# Changing an antibody against a DUF411 domain

The target is a bacterial DUF411 domain-containing protein: MVTVYLASLPSVQAAETVDATLYKNPSCRCCDQYAAYLRQYDYEIKVTETPNLRQFKAEHGVPSRLQSCHTMLLDGYVIEGHVPVGVINKLLDERPEIRGVSLPGMPQGSPGMSGQKREPFVIYAITDDEMSIYATD

The starting antibody Fv, with its heavy chain (HC) and light chain (LC) each numbered sequentially: VH: QVQLQQSGTELMRPGASVKISCKAFGYTFTFYEMNWMKQRPGQGLDWIGYIYPGPGTTTNNRKFKGKATLTVDRSSSTAYMELSSLTSEDSAVYYCARSNLGNPYFHYWGQGTLVTVSA VL: DIVLTQSPTYLAVSLGQRATISCRASESLNKLRSKQTHWYQQKPGQPPKLLIYRASNLQSGIPARFSGSGSRTDFTLTINPVETDDVATYYCQQSRDYPFTFGSGTKLEIK

The two are predicted to dock like this:
């Protein structure tokens, strides 16, 4: 009998594709929950710890007023904070000439955060201009 | 509006180094990446790398490792590329071009800088 | 590195006819809801001019007789109808992966 035959072919072990890399401080649990949230929507997320997240944000053009607990790089866009997946999908469909988007801070009820949503989330565009709103969710 | 102005033609000898410039106008210099391309006469384009002027970080094509060094002067909104240990293989037109990493194609180009290396 | 193979190297087309330029990639250029192929026109003594971005999007200010199509590894630039102003060299470029690479070029001439 050749049980072996079946396993042998496949294969292509597809190299694991990574859609985005999420950079966080080592102890950020809400950052891990955000990654888990995006995986439910079929995004492949790599989580990477960085010892100097503040410098990393500066290197990628995130102004201090728009910062959150983690920074994710997705296909050349910066996704700062707990941005709802619907806004990410909108960003990838539109591909505007901006650096990225931010949901500043850690609003209660945002993806990966506990608690009830109490206000609409205001997602800002990261640009070289005045602060502008990209979406409200 | 957006304009990239490069330094003039360079006539060089083998073994020397040359530094060419790309001055940016009409946008926030530190917000966009500055790319450099090489084009030898009658040939296609090679991407050398980019520099992100804010933090000064670079991403370089390994083909140009040790040959090309990318820097910026933020106060003058100017990007630089230095070519070291010049040979005849470095004779080309060099272009700077602005990109955004989410939109990694080149709409705004400098006019090009001719570098000629002759014995 | 992703290799882009353009064909033909030289293309002669009569005024008013269709020109078709092919760019084949050594790897798929599809990435996250996009196709990372771009097309440029270059005339002697000038920098390249962006025509088409992300395979099929016409850059502002470019005549509608230029169009792009394709997916994965096979991409096409179409010029229809060809006009005298279109005499130039055309390049494809990929941005799916570093290093960014260009095709070797297609020279378009009028018969």

All structures and binding outcomes here are computed predictions, and none comes from an experiment.

## 1. HC N100→L

HC N100, in CDR-H3, hydrogen-bonds to the backbone of target I98. Does predicted binding go up, go down or stay flat after N100→L?

It goes up, and the change is kept. Leucine gives up the hydrogen bond and packs against target E97 and I98, while HC N103 loses its bond to the backbone of target P96. Nonpolar contact with this stretch of target loop seems to be worth more than the polar bonds it displaces.

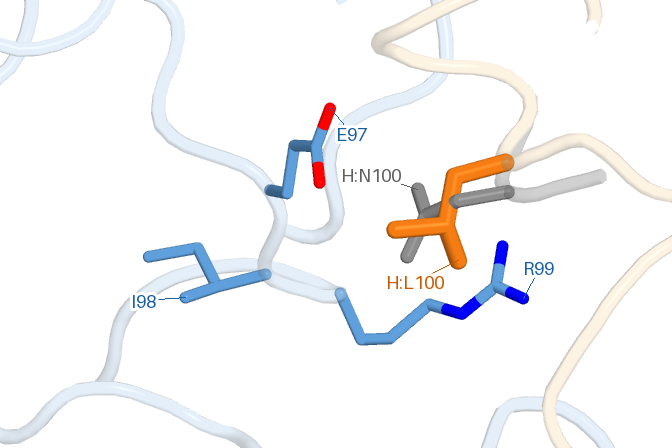
HC N100→L beside target E97, I98 and R99, with the old side chain gray, the new one orange and the target's residues blue. These views use one predicted model apiece and draw its polar contacts as dashes; a bond that most other predictions lack is treated as absent in the text.

## 2. HC L101→Q, HC N103→V and LC R33→L

HC L101 rests on target G76. HC N103 hydrogen-bonds to target Y77 and the backbone of R95, and lies against E97. LC R33 touches target N89 and L92 and forms a salt bridge with D93. With L101→Q, N103→V and R33→L, would the variant bind more weakly or more strongly than the best design so far?

Much more weakly, the prediction says. HC Q101 still meets target G76, but HC V103 keeps only the E97 contact, and LC L33 hardly reaches D93. LC L32 also loses its backbone bond to target R95. Losing the polar links probably outweighs the contacts gained nearby, though no single change can be blamed.

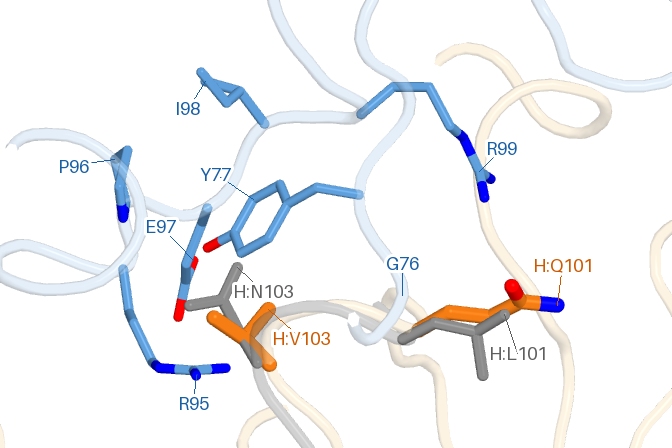
HC N103→V and L101→Q with target G76, Y77 and R95 through R99.

## 3. HC G102→A, HC H107→Q and LC S34→A

HC G102 only grazes target D75, G76, Y77 and R95. HC H107 has no lasting contact with the target, and LC S34 touches and hydrogen-bonds to target R95. Where do G102→A, H107→Q and S34→A place the variant relative to the best design so far?

Above it in predicted binding, so all three are carried forward. HC A102 sits against target G76 and Y77, HC Q107 stays clear, and LC A34 touches R95 without the hydrogen bond. Alanine's methyl group may fill a small gap at HC 102, but the gain belongs to the set.

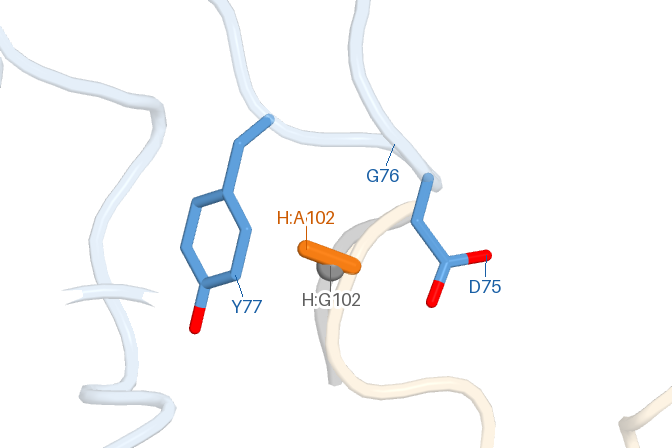
HC G102→A next to target D75, G76 and Y77.

## 4. HC E33→L

HC E33, in CDR-H1, forms a salt bridge with target R99. In which direction does E33→L shift affinity?

In neither: predicted affinity is about the same, and the change is not adopted. HC L33 makes no stable contact with the target. The salt bridge apparently adds little net value, perhaps because pairing the charges barely repays the cost of stripping water from them.

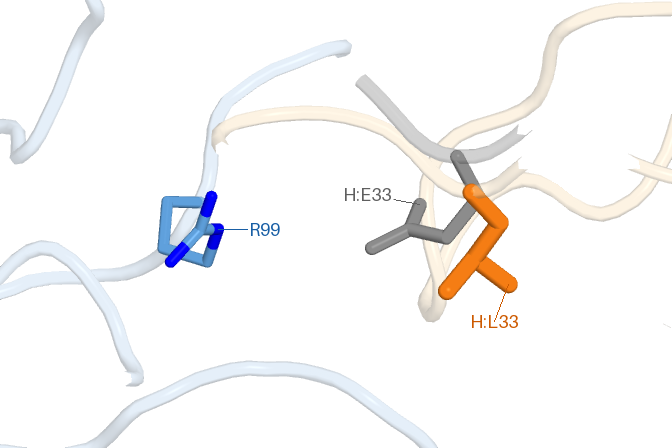
HC E33→L near target R99.

## 5. HC A102→P

HC A102 lies against target G76 and Y77. Does A102→P improve recognition of the target?

No, predicted recognition is far worse, and alanine stays. Proline touches the same residues, but neighboring HC N103 loses its hydrogen bond to the backbone of target R95. The proline ring adds bulk and restricts the backbone, either of which could disturb the fit of CDR-H3.

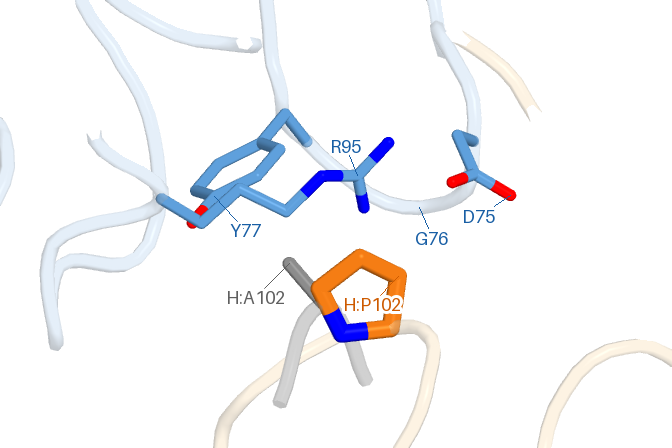
HC A102→P with target D75, G76, Y77 and R95.

## 6. LC Q36→N

LC Q36, in CDR-L1, just brushes target D75 and R95. Is binding up, down or flat after Q36→N?

Predicted binding is essentially flat, so glutamine remains. The shorter asparagine has no consistent target contact, and LC K31 loses a backbone hydrogen bond to target R95. Both losses appear too marginal to matter.

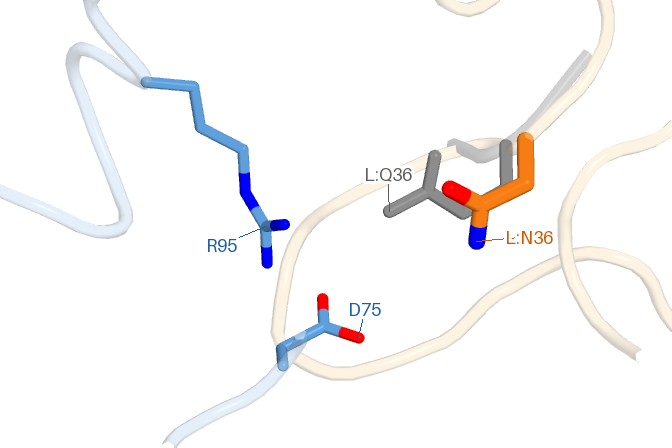
LC Q36→N near target D75 and R95.

## 7. HC L101→W, LC A34→S and LC Q59→E

HC L101 contacts target G76, LC A34 contacts target R95, and LC Q59 in CDR-L2 makes no regular contact. Would L101→W, A34→S and Q59→E make binding weaker or stronger than in the best design so far?

Weaker, by prediction, and the set is dropped. HC W101 reaches target L73 as well as G76, LC S34 still touches R95, and LC E59 stays off the target. These contacts do not explain the decline. Added negative charge near a largely acidic surface is one possibility.

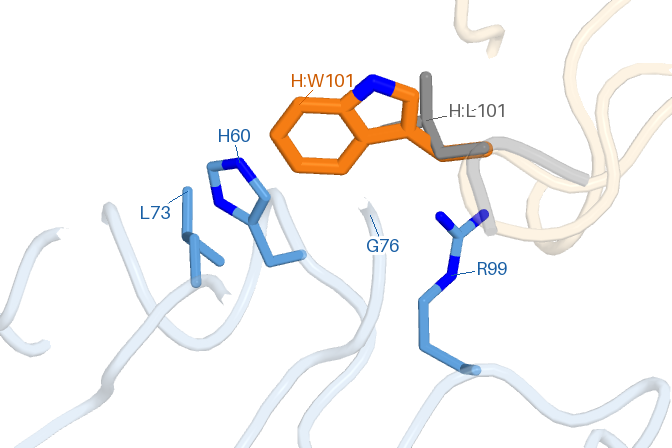
HC L101→W with target H60, L73, G76 and R99.

## 8. HC F31→P

HC F31, in CDR-H1, packs against target R99, T127 and D128, and its backbone hydrogen-bonds to R99. Where does F31→P land relative to the best design so far?

Below it in predicted binding, so phenylalanine is retained. Proline preserves the backbone bond but loses the packing. This suggests that the broad aromatic ring supplies useful contact that the backbone bond cannot replace.

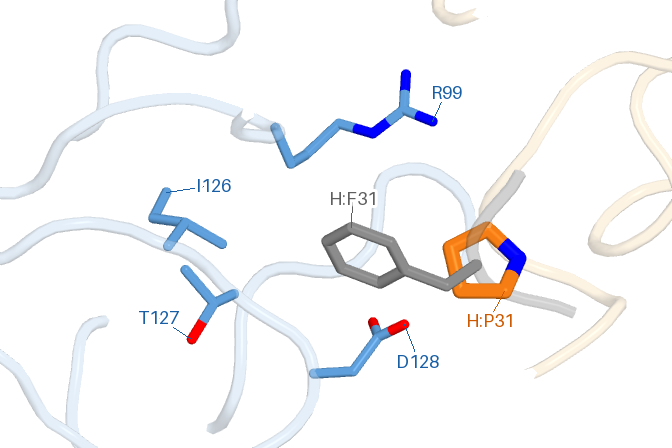
HC F31→P beside target R99, I126, T127 and D128.

## 9. HC A102→V

The methyl group of HC A102 faces target G76 and Y77. Which way does A102→V move affinity?

Predicted affinity falls sharply, and the change is rejected. Valine still contacts G76 and Y77. Elsewhere, HC T28 gains a hydrogen bond to target D128 and HC N103 gains one to E97, while LC R33 loses one to N89. The contacts alone do not account for so large a drop. Taken with the proline result, it suggests a space that fits alanine and little more.

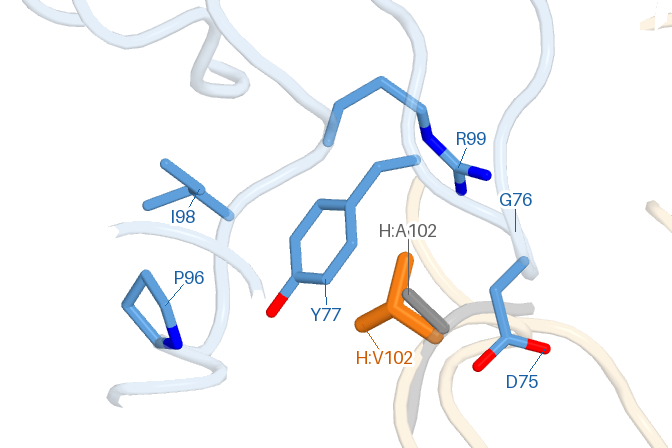
HC A102→V among target D75, G76, Y77, P96, I98 and R99.

## 10. HC T28→S, HC E33→K and HC Y105→W

HC T28 rests on target D128, HC E33 pairs with target R99, and HC Y105 hydrogen-bonds to target E97. Do T28→S, E33→K and Y105→W improve recognition?

No, it is predicted to worsen greatly, and none is kept. HC S28 scarcely meets target D128, and neither HC K33 nor W105 holds a contact. Since leucine is tolerated at HC 33, the missing salt bridge is an unlikely explanation by itself. A positive charge near target R99, the loss of tyrosine's hydroxyl and the thinner contact with D128 could each contribute.

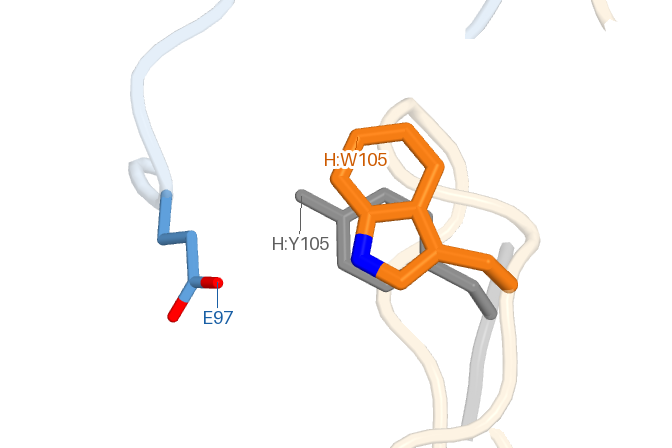
HC Y105→W near target E97.

## 11. HC F31→I, HC Y105→I and LC L32→F

HC F31 covers target R99, T127 and D128, and HC Y105 bonds to target E97. LC L32 lies against target D19, D75 and L92. The backbones of F31 and L32 bond to target R99 and R95, respectively. Does binding rise, fall or hold after F31→I, Y105→I and L32→F?

Predicted binding falls a long way, so the set is discarded. HC I31 keeps the backbone bond but packs only on D128, and HC I105 barely reaches E97. HC Y52 loses a hydrogen bond to target R99, though a few new contacts appear elsewhere. LC F32 keeps leucine's contacts, so the lost aromatic side chains on the HC are the more visible suspects.

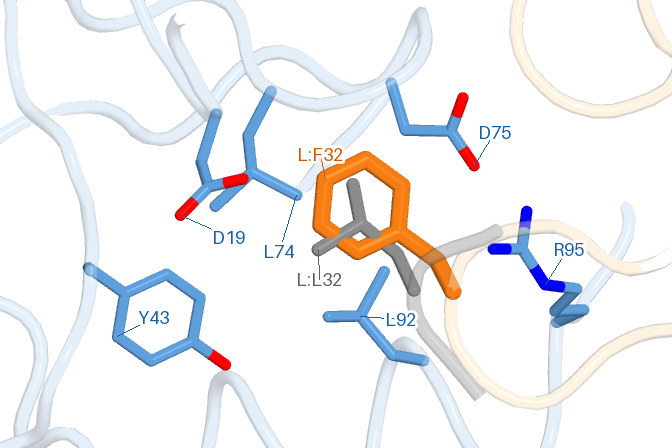
LC L32→F with target D19, Y43, L74, D75, L92 and R95.

## 12. HC E33→L, HC L101→W and LC A34→S

HC E33 has its salt bridge to target R99, HC L101 touches target G76, and LC A34 touches target R95. With E33→L, L101→W and A34→S, is binding weaker or stronger than in the best design so far?

It is predicted to be stronger, and all three are carried forward. HC W101 now packs on target R99 as well as G76. HC L33 has no firm contact, and LC S34 stays against R95. HC Y52 leaves R99 for target E59 and G61, HC F31 loses its backbone bond to R99, and LC L32 picks up target L74.

Context evidently matters: E33→L alone is neutral in trial 4, and the other two changes belong to the weaker variant of trial 7. Removing the salt bridge may free target R99 to lie against tryptophan, whose ring suits arginine's flat, charged end. However, trial 7 also carries LC Q59→E, so the comparison cannot establish this.

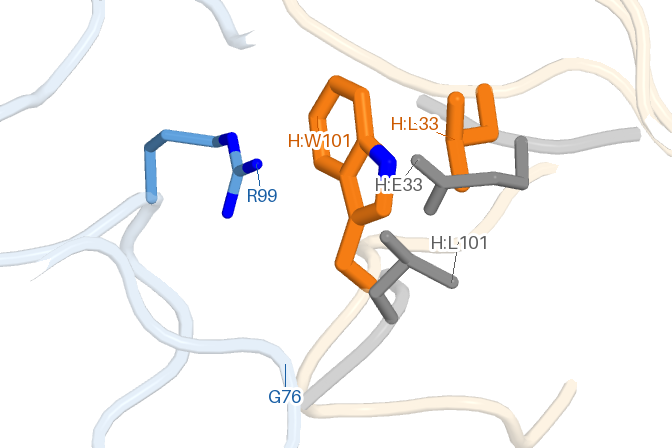
HC L101→W and E33→L with target G76 and R99.

## 13. HC L100→Q, HC N103→D and LC R33→G

HC L100 packs on target E97 and I98. HC N103 touches target E97 and bonds to the backbones of R95 and P96. LC R33 bonds to the backbone of target N89 and pairs with D93. Where do L100→Q, N103→D and R33→G leave the variant against the best design so far?

Far below it in the prediction, and the changes are dropped. No reliable bound arrangement emerges, so new contacts cannot be described. Plausibly, glutamine weakens nonpolar packing, aspartate cannot donate asparagine's hydrogen bonds and repels target E97, and glycine removes the link to D93.

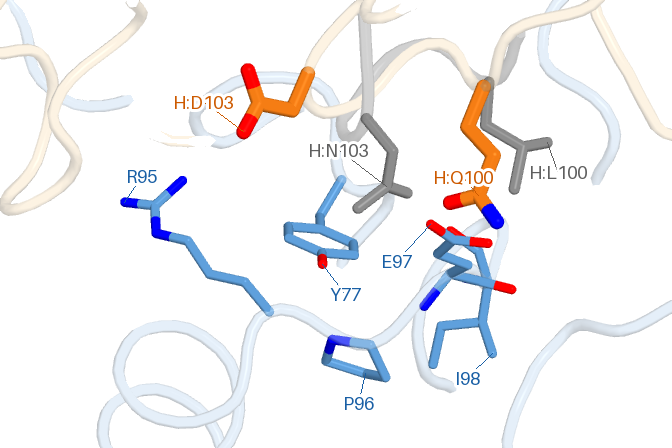
HC N103→D and L100→Q, laid onto the earlier design's pose, with target Y77 and R95 through I98.

## 14. HC T28→V, HC F31→H and LC K31→N

HC T28 touches and hydrogen-bonds to target D128. HC F31 spans target R99, I126, T127 and D128, and LC K31 forms a salt bridge with target D75. In which direction do T28→V, F31→H and K31→N shift affinity?

Downward, by prediction, so they are not kept. HC V28 touches D128 without a hydrogen bond. HC H31 bonds to D128 but contacts nothing else, and LC N31 trades the salt bridge for a hydrogen bond. Several other contacts rearrange. Reduced coverage at HC 31 would fit the earlier replacements there, though the other changes may share the cost.

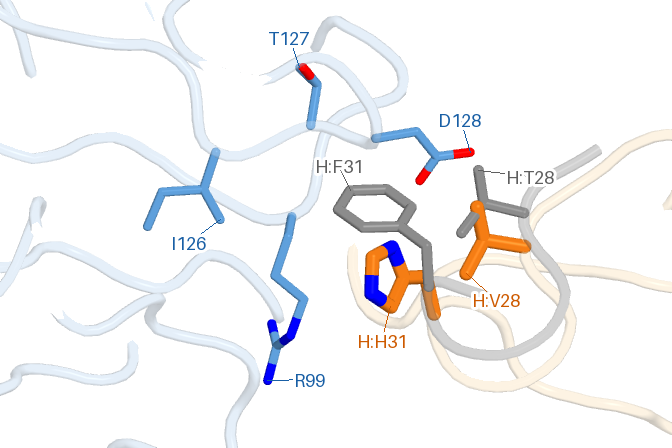
HC F31→H and T28→V with target R99, I126, T127 and D128.

## 15. HC F31→K, LC R33→N and LC S34→G

HC F31 lies across target R99 and I126 through D128. LC R33 engages target N89 and D93, and LC S34 rests on target R95. Do F31→K, R33→N and S34→G improve recognition?

No, predicted recognition is much poorer, and the set is rejected. The variant has no dependable modelled position on the target. Lysine would replace a ring with a positive charge beside target R99, while the LC would lose its salt bridge and some packing. Weakening both chains' contacts at once may explain the result.

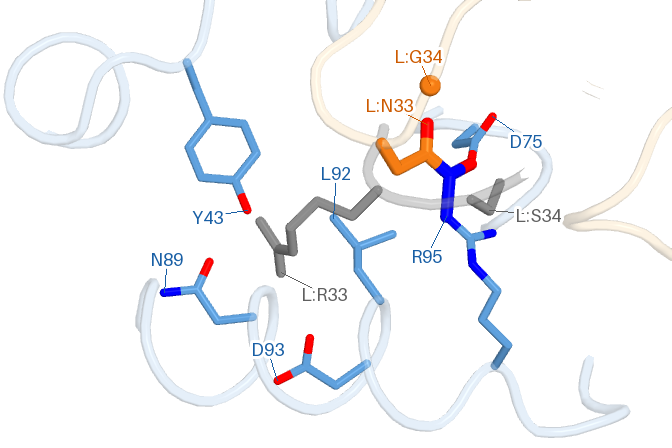
LC R33→N and S34→G, with target Y43, D75, N89, L92, D93 and R95.

## The resulting design

The best design overall comes from trial 12: VH: QVQLQQSGTELMRPGASVKISCKAFGYTFTFYLMNWMKQRPGQGLDWIGYIYPGPGTTTNNRKFKGKATLTVDRSSSTAYMELSSLTSEDSAVYYCARSLWANPYFQYWGQGTLVTVSA VL: DIVLTQSPTYLAVSLGQRATISCRASESLNKLRSKQTHWYQQKPGQPPKLLIYRASNLQSGIPARFSGSGSRTDFTLTINPVETDDVATYYCQQSRDYPFTFGSGTKLEIK

It carries HC E33→L, N100→L, L101→W, G102→A and H107→Q, and its LC is back to the starting sequence. It is predicted to bind far better than the starting antibody, with a confidently modelled interface.

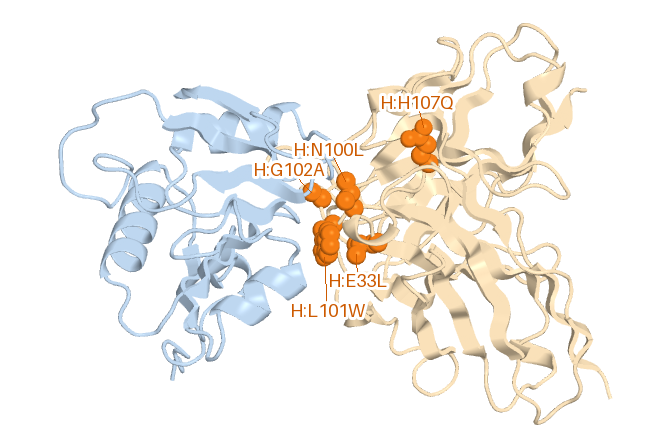
The whole final complex, with the target pale blue, the binder pale orange and the side chains that differ from the start as orange spheres.

## What does this target want from a binder?

The predictions favor close packing from CDR-H3: leucine at HC 100 against target E97 and I98, and alanine at HC 102 against G76 and Y77. Tryptophan at HC 101, against target G76 and R99, is favored in the design that also has leucine at HC 33. In CDR-H1, phenylalanine at HC 31 offers the broadest cover of target R99 and I126 through D128.

Around that packing, they favor keeping the polar partners: HC N103 for the target backbone at R95 and P96, HC Y105 for E97, and HC T28 for D128. On the LC, K31 and R33 supply positive charges for target D75 and D93, with L32 packing between them. Evidence for these positions comes from combined changes, so their individual worth is uncertain.

The predictions argue against proline or valine at HC 102 and against giving up the phenylalanine at HC 31. Variants that put lysine near target R99 or remove LC R33 also fare poorly, always alongside other changes. The salt bridge from HC E33 and the light touch of LC Q36 appear dispensable.